# Antibody Fv edits against a bacterial DUF5655 domain-containing protein

The surface that the Fv covers on this bacterial DUF5655 domain-containing protein has three parts: a helical face, a loop bearing an aspartate, and a small patch of strands. All structures and outcomes below are computed predictions, and none comes from a binding experiment.

Target sequence: MVETQITIDSHFQGKGENVKVIYDRLLSSLRAFGHVHEAPKKGSIHLDHKSGFAGVYLRKNHILLHFRTEYAIDSSRIQKQQQLSARRFKHTVRLDGTSQIDSELLSWLKNAYLLAS

Starting Fv: VH: DVQLQESGPSLVKPSQTLSLTCSVTGDSVTSRLWSWIRKFPGNRLEYMGYVFTTDVTYYNPSLKSRISITRDTSKNQYYLDLNSVTTEDTATYYCANLSRGYWGQGTLVTVSA VL: DIVLTQSPATLSVTPGNSVSLSCRASQSLFFSIHWYQQKSHESPRLLIKYADTLESGIPSRFSGSGSGTDFTLSINSVETEDFGMYFCQQVASGSRTFGGGTKLEIK

The two are predicted to dock like this:
Amino acid sequence: MVETQITIDSHFQGKGENVKVIYDRLLSSLRAFGHVHEAPKKGSIHLDHKSGFAGVYLRKNHILLHFRTEYAIDSSRIQKQQQLSARRFKHTVRLDGTSQIDSELLSWLKNAYLLAS
Amino acid sequence: DVQLQESGPSLVKPSQTLSLTCSVTGDSVTSRLWSWIRKFPGNRLEYMGYVFTTDVTYYNPSLKSRISITRDTSKNQYYLDLNSVTTEDTATYYCANLSRGYWGQGTLVTVSA
Amino acid sequence: DIVLTQSPATLSVTPGNSVSLSCRASQSLFFSIHWYQQKSHESPRLLIKYADTLESGIPSRFSGSGSGTDFTLSINSVETEDFGMYFCQQVASGSRTFGGGTKLEIK
């Protein structure tokens, strides 16, 4: 019995075409920071530098993006925020289109990326 | 819709504690990040610190031993306490939510014997 | 400690002309710079977030650019209402440090 292997491509099955467009644009933007490894998991795609700095959860028509920073972010774009420790905060952001991949989001993700190095 | 208003003394003597109140309407001090900023004579701005959800605080290291930022959810207010003031603490003090661009009007506090 | 150095300290301009204000950081901030305007007897007003994003309600003659350590606020065709102080602020760390400011005044 051969089990289906979990791959990056397998995560997009059953998702709207826009979701792949958003993901590809996000990944392209993040690779401007440096090396980014895609680690497909059962329910998400983890993005790693030296360790995981972001989690990507694909939905039918949007992306939920999880990342950590060492400071609190006060923004209406944050759907969920969880304090993990005195200096670690986990955030959830919803991405519905590529225009939301802007200097603000990339600045937050830069902090997450550097924190994982 | 959101309004911030500073209140407190305009004159404080050296070595005393400067205590200011920010009254917030149109939003809740139990959420978001609420800051204190001051402007010195000569137009220099200094970020003093914040209080955030769950009473997590940040204080500027230059003020760390002297500053306290607290809040009262029942009054929807947050506070600045600055201990052991000197004439160098003379400034206009602002309360603010910087990420949403809300500022109080500012209150001048003079520290003088 | 992140230090922001604004130049020039004072900039004199005739209304209708364009200007650029500089903010340089002691270490890379990526895009994590905000720009504020403060007129006499007013509270600071947020103009630009994250180096290049114009805040809602701010006239399109204002724009921001730069990344890393070198950032610029540009005002195309300065109007008389634009005179006052301009500050950059780093938002890359909890300290949220301000620059020393540039005074924009009538020539």

Binder residues are marked HC (heavy chain) or LC (light chain), and unmarked residues belong to the target. Numbering is sequential along each chain. At the start, LC Phe30 and LC Tyr50 lie against the helix running through Ser103, Glu104 and Ser107. The heavy chain surrounds loop residue Asp74, while HC Phe52 reaches Gln81 and Phe89 on the strands. Each mutant is built on the running best and compared with it.

## The strand patch and its surroundings

Mutant 1, HC Thr53Arg with LC Val91Ala, is level with the starting design by the score. Neither original residue has a steady contact, and the replacements only graze Gln81 and Tyr71, respectively. HC Val56 settles against Phe89, but the edits are not kept.

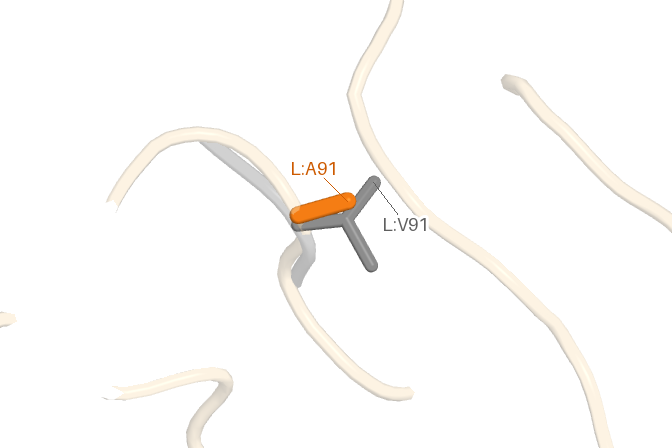
LC Val91Ala is shown with the old side chain gray and the new one orange; target residues, blue in these close-ups, are too distant to appear here. Dashes in these pictures mark polar contacts in a single prediction; the text counts only contacts that most of the models share.

Mutant 2 combines HC Thr53Arg, HC Val56Ile and LC Glu55Met, and is superior by the score. In CDR-H2, valine only brushes Gln83 and Phe89, whereas isoleucine, one carbon larger, packs against both. HC Arg53 again grazes Gln81, and LC position 55 has no steady contact before or after. Fuller packing is the likeliest explanation, though it is not isolated. All three edits enter the running best.

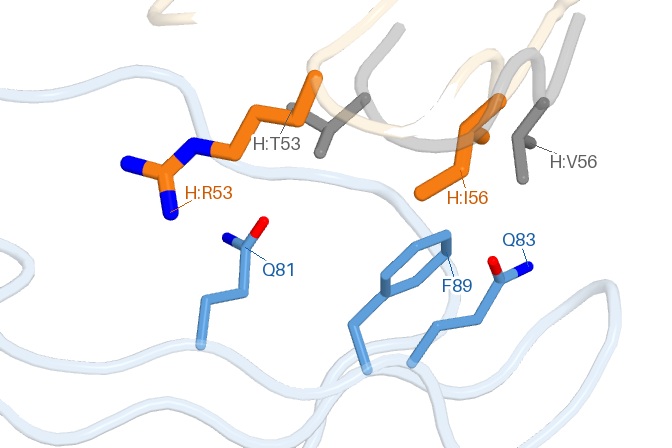
HC Val56Ile and HC Thr53Arg are shown with Gln81, Gln83 and Phe89.

## The helix and the light-chain loops

With HC Ser99Asn and LC Tyr50Gln, mutant 3 is far inferior by the score. In CDR-H3, serine packs on Asp74 and hydrogen-bonds to both its side chain and backbone; asparagine keeps only the backbone bond. In CDR-L2, tyrosine spans Ser103, Glu104 and Ser107, with hydrogen bonds to Ser103 and Trp108. Glutamine only packs on Glu104 and bonds to Ser107. Either loss could be responsible.

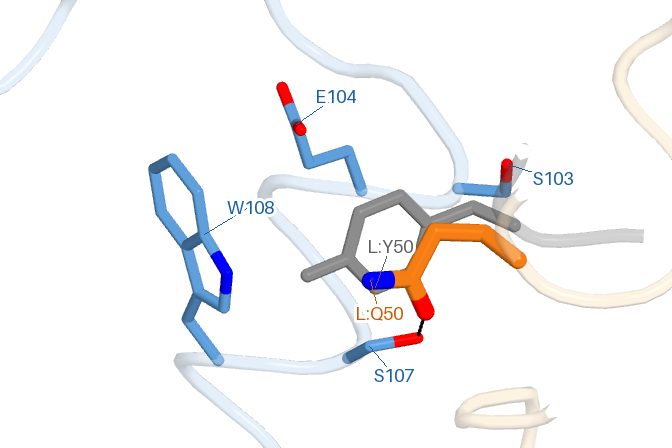
LC Tyr50Gln is shown with Ser103, Glu104, Ser107 and Trp108.

LC Phe31Leu and LC Asp52Asn make mutant 4 superior by the score. Both positions keep their contacts with Ser103, the first by packing and the second by a hydrogen bond. LC Arg96 gains a bond to the Ala72 backbone, while LC Tyr50 and LC Thr53 lose theirs to Ser103. This exchange does not clearly explain the gain, although removing a negative charge near Glu104 may help. Both edits are carried forward.

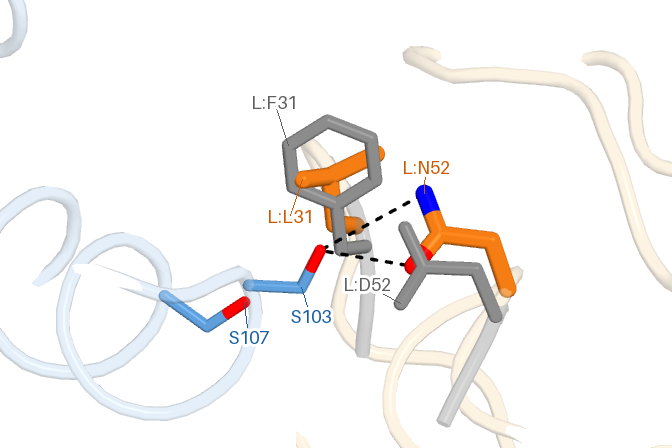
LC Phe31Leu and LC Asp52Asn are shown with Ser103 and Ser107.

Mutant 5 carries LC Ser93Thr and LC Ser95Pro in CDR-L3 and is essentially unchanged by the score. Threonine hydrogen-bonds to Glu70 where serine only skims Tyr71, and LC position 95 remains without steady contact. HC Phe52 gains packing on Ile73, but LC Arg96 loses its Ala72 bond. These shifts may cancel, and neither edit is kept.

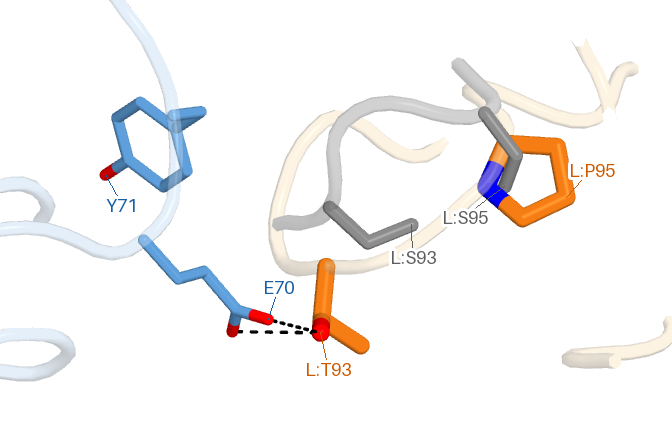
LC Ser93Thr and LC Ser95Pro are shown with Glu70 and Tyr71.

## The Asp74 loop and the helical face

Mutant 6, HC Arg32Asp with LC Phe30Met, is inferior by the score by a wide margin. No reliable pose emerges, so its contacts are unknown. The original arginine rests on Asp74, which an aspartate could repel. The phenylalanine covers Phe33, Leu106, Ser107 and Lys110, a largely nonpolar patch that flexible methionine may fill less well.

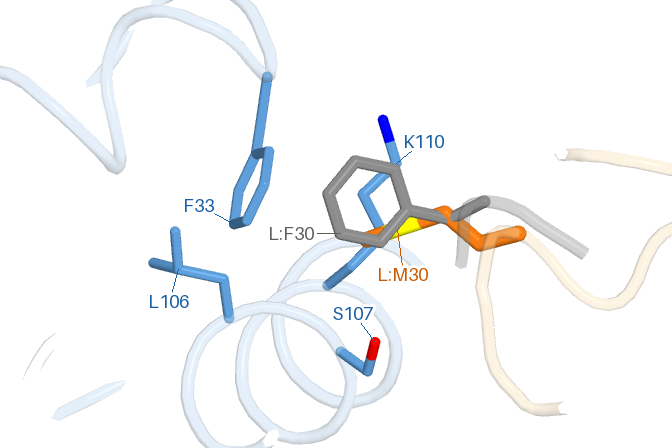
LC Phe30Met is shown with Phe33, Leu106, Ser107 and Lys110.

Pairing HC Ser99Lys with LC Tyr50Ile leaves mutant 7 greatly inferior by the score. Lysine forms a salt bridge with Glu104 but gives up serine's bond to the Asp74 side chain. Isoleucine packs only on Ser103 and has no group to bond with Trp108. HC Tyr50 gains a bond to the Ala72 backbone, while heavy-chain packing on Asp74, Gln81 and Gln83 thins. The new polar contacts apparently cannot offset these losses.

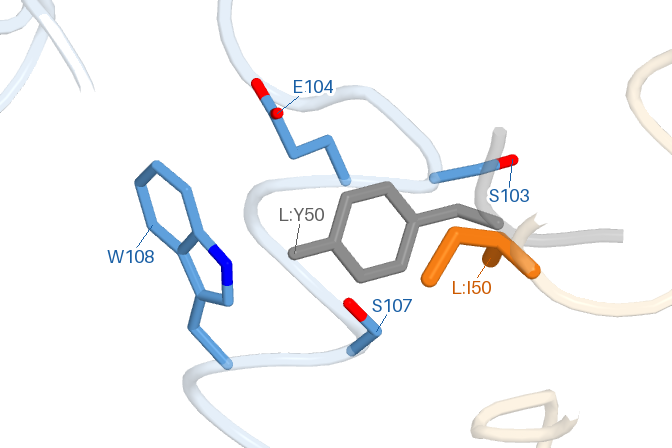
LC Tyr50Ile is shown with Ser103, Glu104, Ser107 and Trp108.

HC Leu33Tyr and LC Phe30Tyr give mutant 8, which is far inferior by the score. In CDR-H1, leucine packs on Asp74 and bonds to it through its own backbone; the bulkier tyrosine engages Ala72 instead. LC Arg96 loses its Ala72 bond, though HC Arg32 gains a salt bridge with Asp74. LC Tyr30 retains the phenylalanine's contacts, so the changed hold on the loop is the more visible suspect, but a cost from the added hydroxyl cannot be excluded.

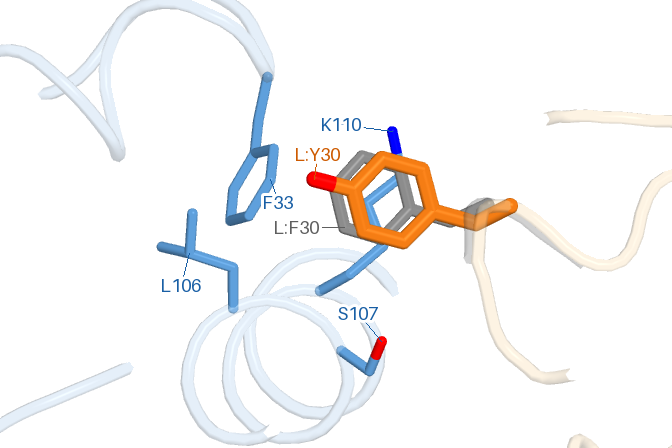
LC Phe30Tyr is shown with Phe33, Leu106, Ser107 and Lys110.

The score barely distinguishes mutant 9, HC Arg100Asn with LC Ser95Pro, from the running best, which is retained. HC Arg100 forms a salt bridge with Asp74 in the starting design but has no steady contact by this stage, which may explain the tolerance. Neither replacement engages the target. Elsewhere, packing on Ile73 appears, while packing on Gln83 and the LC Arg96 bond disappear.

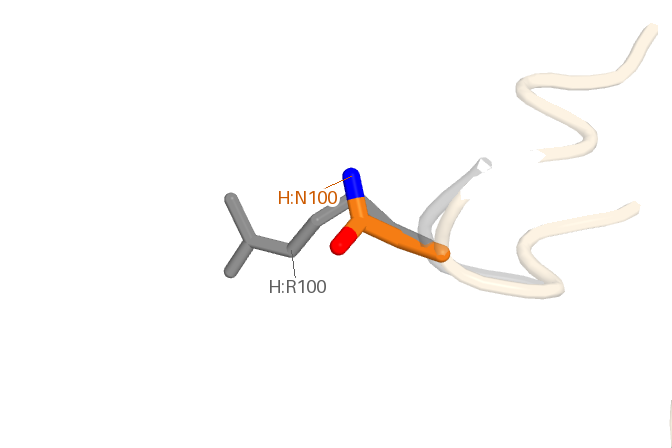
HC Arg100Asn is shown with no target residue near enough to draw.

Mutant 10 introduces LC Tyr50Arg, LC Val91Ile and LC Ala92Thr and is much inferior by the score. Arginine bonds to Ser103 and packs on Ser103 and Glu104, but loses Ser107 and Trp108. LC position 91 still only grazes Tyr71, and the backbone of LC Thr92 bonds to Asn111. Despite further new contacts with Ala72 and Ser107, HC Asn97 and HC Ser99 each lose a bond to Asp74, suggesting a disturbance that reaches the loop.

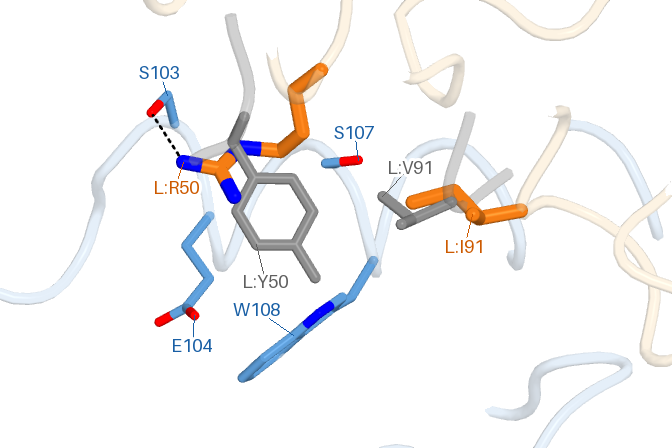
LC Tyr50Arg and LC Val91Ile are shown with Ser103, Glu104, Ser107 and Trp108.

LC Phe30Tyr, LC Tyr50Thr and LC Ala92Tyr together render mutant 11 far inferior by the score. LC Tyr30 again preserves its contacts, and LC Tyr92 adds only a glancing touch on Leu114. Threonine packs on Ser103 and Glu104 but seems too short to reach Ser107 and Trp108, the clearest loss here.

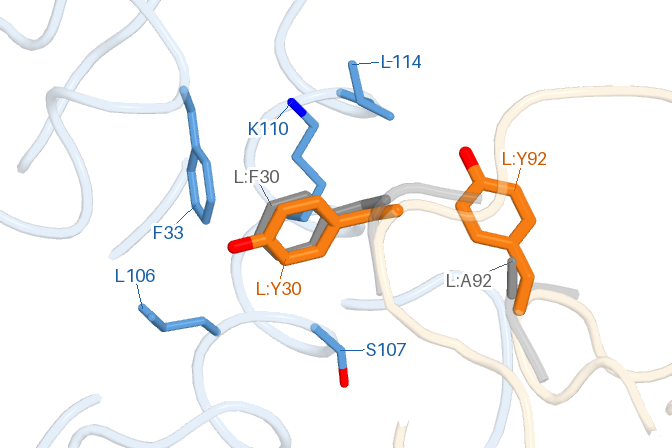
LC Phe30Tyr and LC Ala92Tyr are shown with Phe33, Leu106, Ser107, Lys110 and Leu114.

## Across the strands and the helix

Mutant 12, with HC Ile56Val, LC Ser32Leu and LC Ser93Thr, is inferior by the score to a large degree. Returning to valine keeps Gln83 but loses Phe89. LC Leu32 packs on Ser107, which serine only brushes, while neighboring LC Leu31 leaves Ser103, possibly through crowding. LC Thr93 has no steady contact.

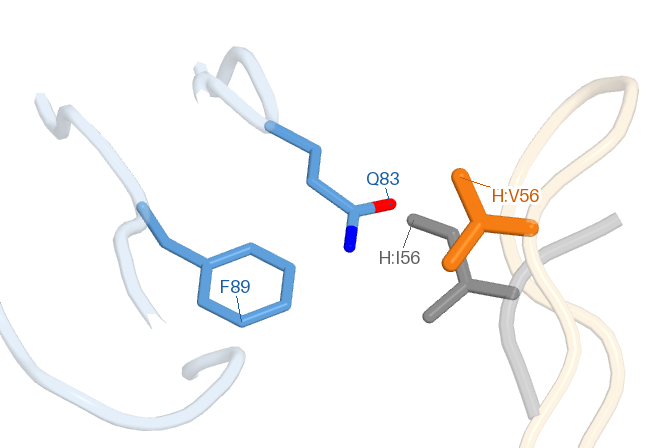
HC Ile56Val is shown with Gln83 and Phe89.

Mutant 13 contains HC Leu33Asn, HC Ile56Phe and LC Ala92Leu and is greatly inferior by the score. Asparagine retains the Asp74 contacts and adds a bond to the Ala72 backbone, as LC Arg96 loses its own. Phenylalanine still packs on Gln83 and Phe89, and LC Leu92 gains packing on Leu114 and a backbone bond to Asn111. The contacts do not explain so large a drop.

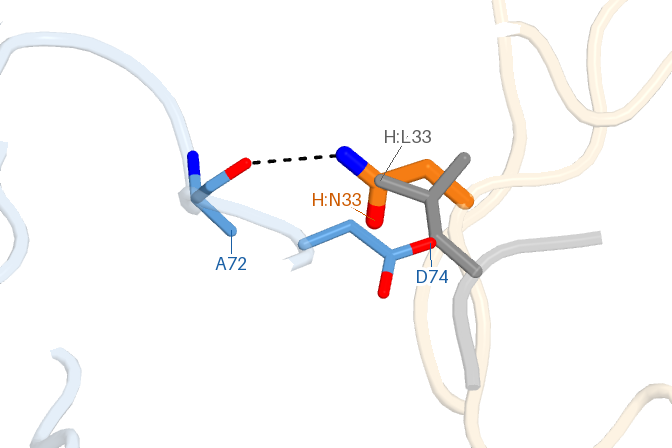
HC Leu33Asn is shown with Ala72 and Asp74.

The combination of HC Phe52Glu, LC Ser32Asp and LC Tyr50Leu makes mutant 14 far inferior by the score. The complex cannot be modelled with confidence. The edits remove one ring from Ala72 and Gln81 and another from the helix, and replace a serine beside Ser107. Two added carboxylates may also suit a surface bearing Asp74 and Glu104 poorly.

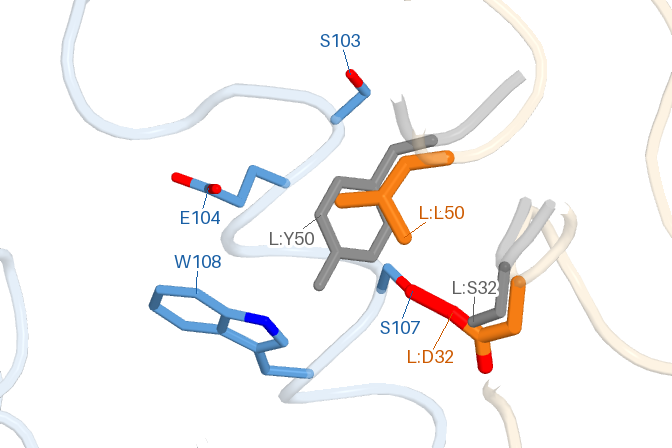
LC Tyr50Leu and LC Ser32Asp are shown with Ser103, Glu104, Ser107 and Trp108.

Mutant 15, comprising LC Phe30Leu, LC Leu31Phe and LC Ser93Thr, is inferior by the score. LC Leu30 holds Phe33, Leu106 and Lys110 but loses Ser107. The restored LC Phe31 packs on Leu106 as well as Ser103, LC Tyr50 regains its backbone bond to Ser103, and LC Thr93 makes no steady contact. The ring thus appears more useful at the first of these two CDR-L1 positions.

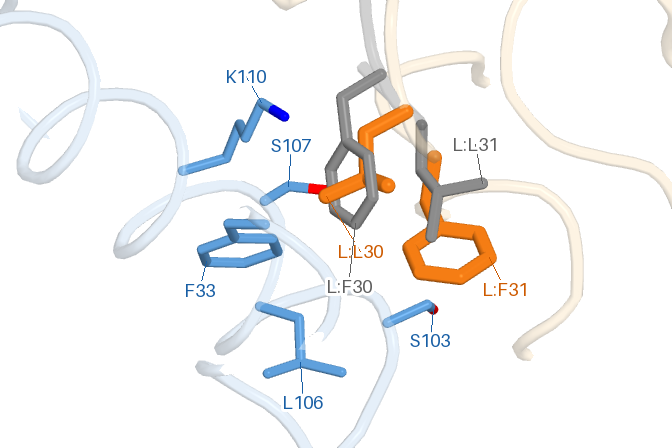
LC Phe30Leu and LC Leu31Phe are shown with Phe33, Ser103, Leu106, Ser107 and Lys110.

With HC Ile56Ser and LC Tyr50Asp, mutant 16 is much inferior by the score. Serine trades packing on Gln83 and Phe89 for a hydrogen bond to Gln83. Aspartate loses Ser107 and Trp108 and brings a negative charge close to Glu104. Lost packing and repulsion plausibly both contribute.

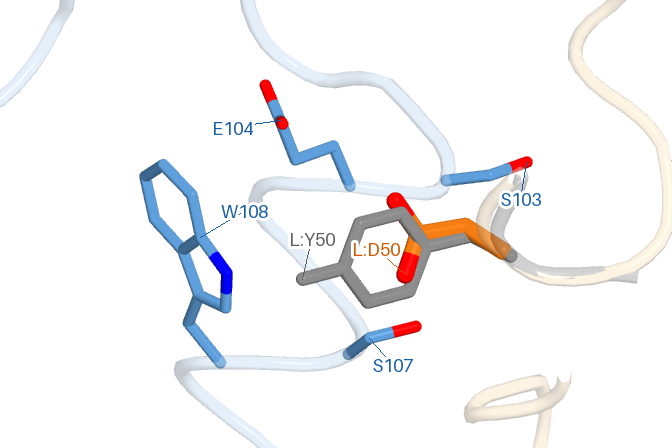
LC Tyr50Asp is shown with Ser103, Glu104, Ser107 and Trp108.

Mutant 17, HC Tyr50Arg with HC Ile56Val, is inferior by the score. Arginine skims Tyr71 where tyrosine skims Ala72, and LC Arg96 loses its Ala72 bond. Valine only grazes Gln83 and loses Phe89, again suggesting that it underfills the strand patch.

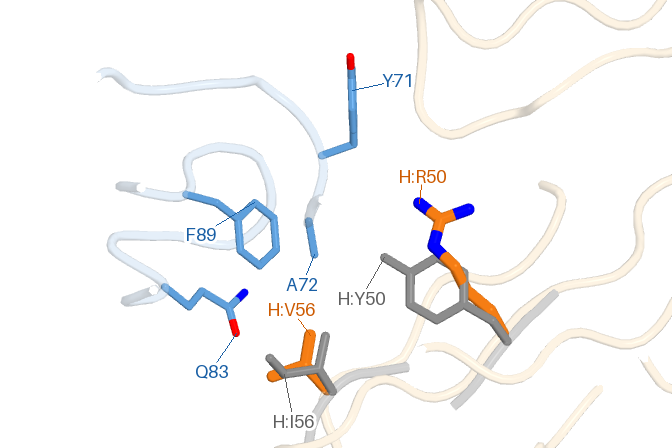
HC Ile56Val and HC Tyr50Arg are shown with Tyr71, Ala72, Gln83 and Phe89.

## The whole interface

The best design overall is mutant 4, which carries HC Thr53Arg, HC Val56Ile, LC Phe31Leu, LC Asp52Asn and LC Glu55Met. It is superior to the start by the score, and its interface is predicted with confidence.

Final Fv: VH: DVQLQESGPSLVKPSQTLSLTCSVTGDSVTSRLWSWIRKFPGNRLEYMGYVFRTDITYYNPSLKSRISITRDTSKNQYYLDLNSVTTEDTATYYCANLSRGYWGQGTLVTVSA VL: DIVLTQSPATLSVTPGNSVSLSCRASQSLFLSIHWYQQKSHESPRLLIKYANTLMSGIPSRFSGSGSGTDFTLSINSVETEDFGMYFCQQVASGSRTFGGGTKLEIK

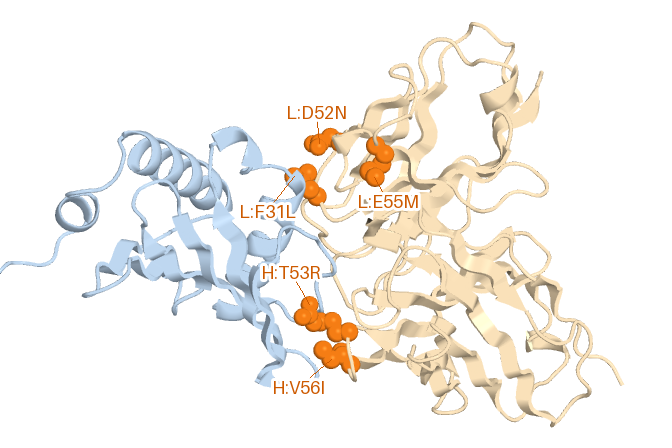
The final complex is shown with the target pale blue, the binder pale orange, and side chains that differ from the start as orange spheres.

Because every mutant combines edits, preferences at single positions remain inferences. On the helix, the predictions favor LC Phe30 over the nonpolar patch and LC Tyr50, whose ring covers the helix while its hydroxyl can bond to Trp108. Every mutant replacing either is inferior by the score. Beside them, they favor nonpolar LC Leu31 and neutral, polar LC Asn52 at Ser103, with LC Lys49 pairing with Glu104.

At the loop, the predictions favor HC Arg32 and HC Leu33 packing on Asp74, the compact hydrogen-bond donors HC Asn97 and HC Ser99 holding it, and LC Arg96 reaching the Ala72 backbone. On the strands, they favor aromatic HC Phe52 and medium-sized, nonpolar HC Ile56. They weigh against acidic side chains near Asp74 or Glu104, against extra bulk at HC positions 33 and 99 or LC position 32, and against trading established packing for an isolated hydrogen bond or salt bridge.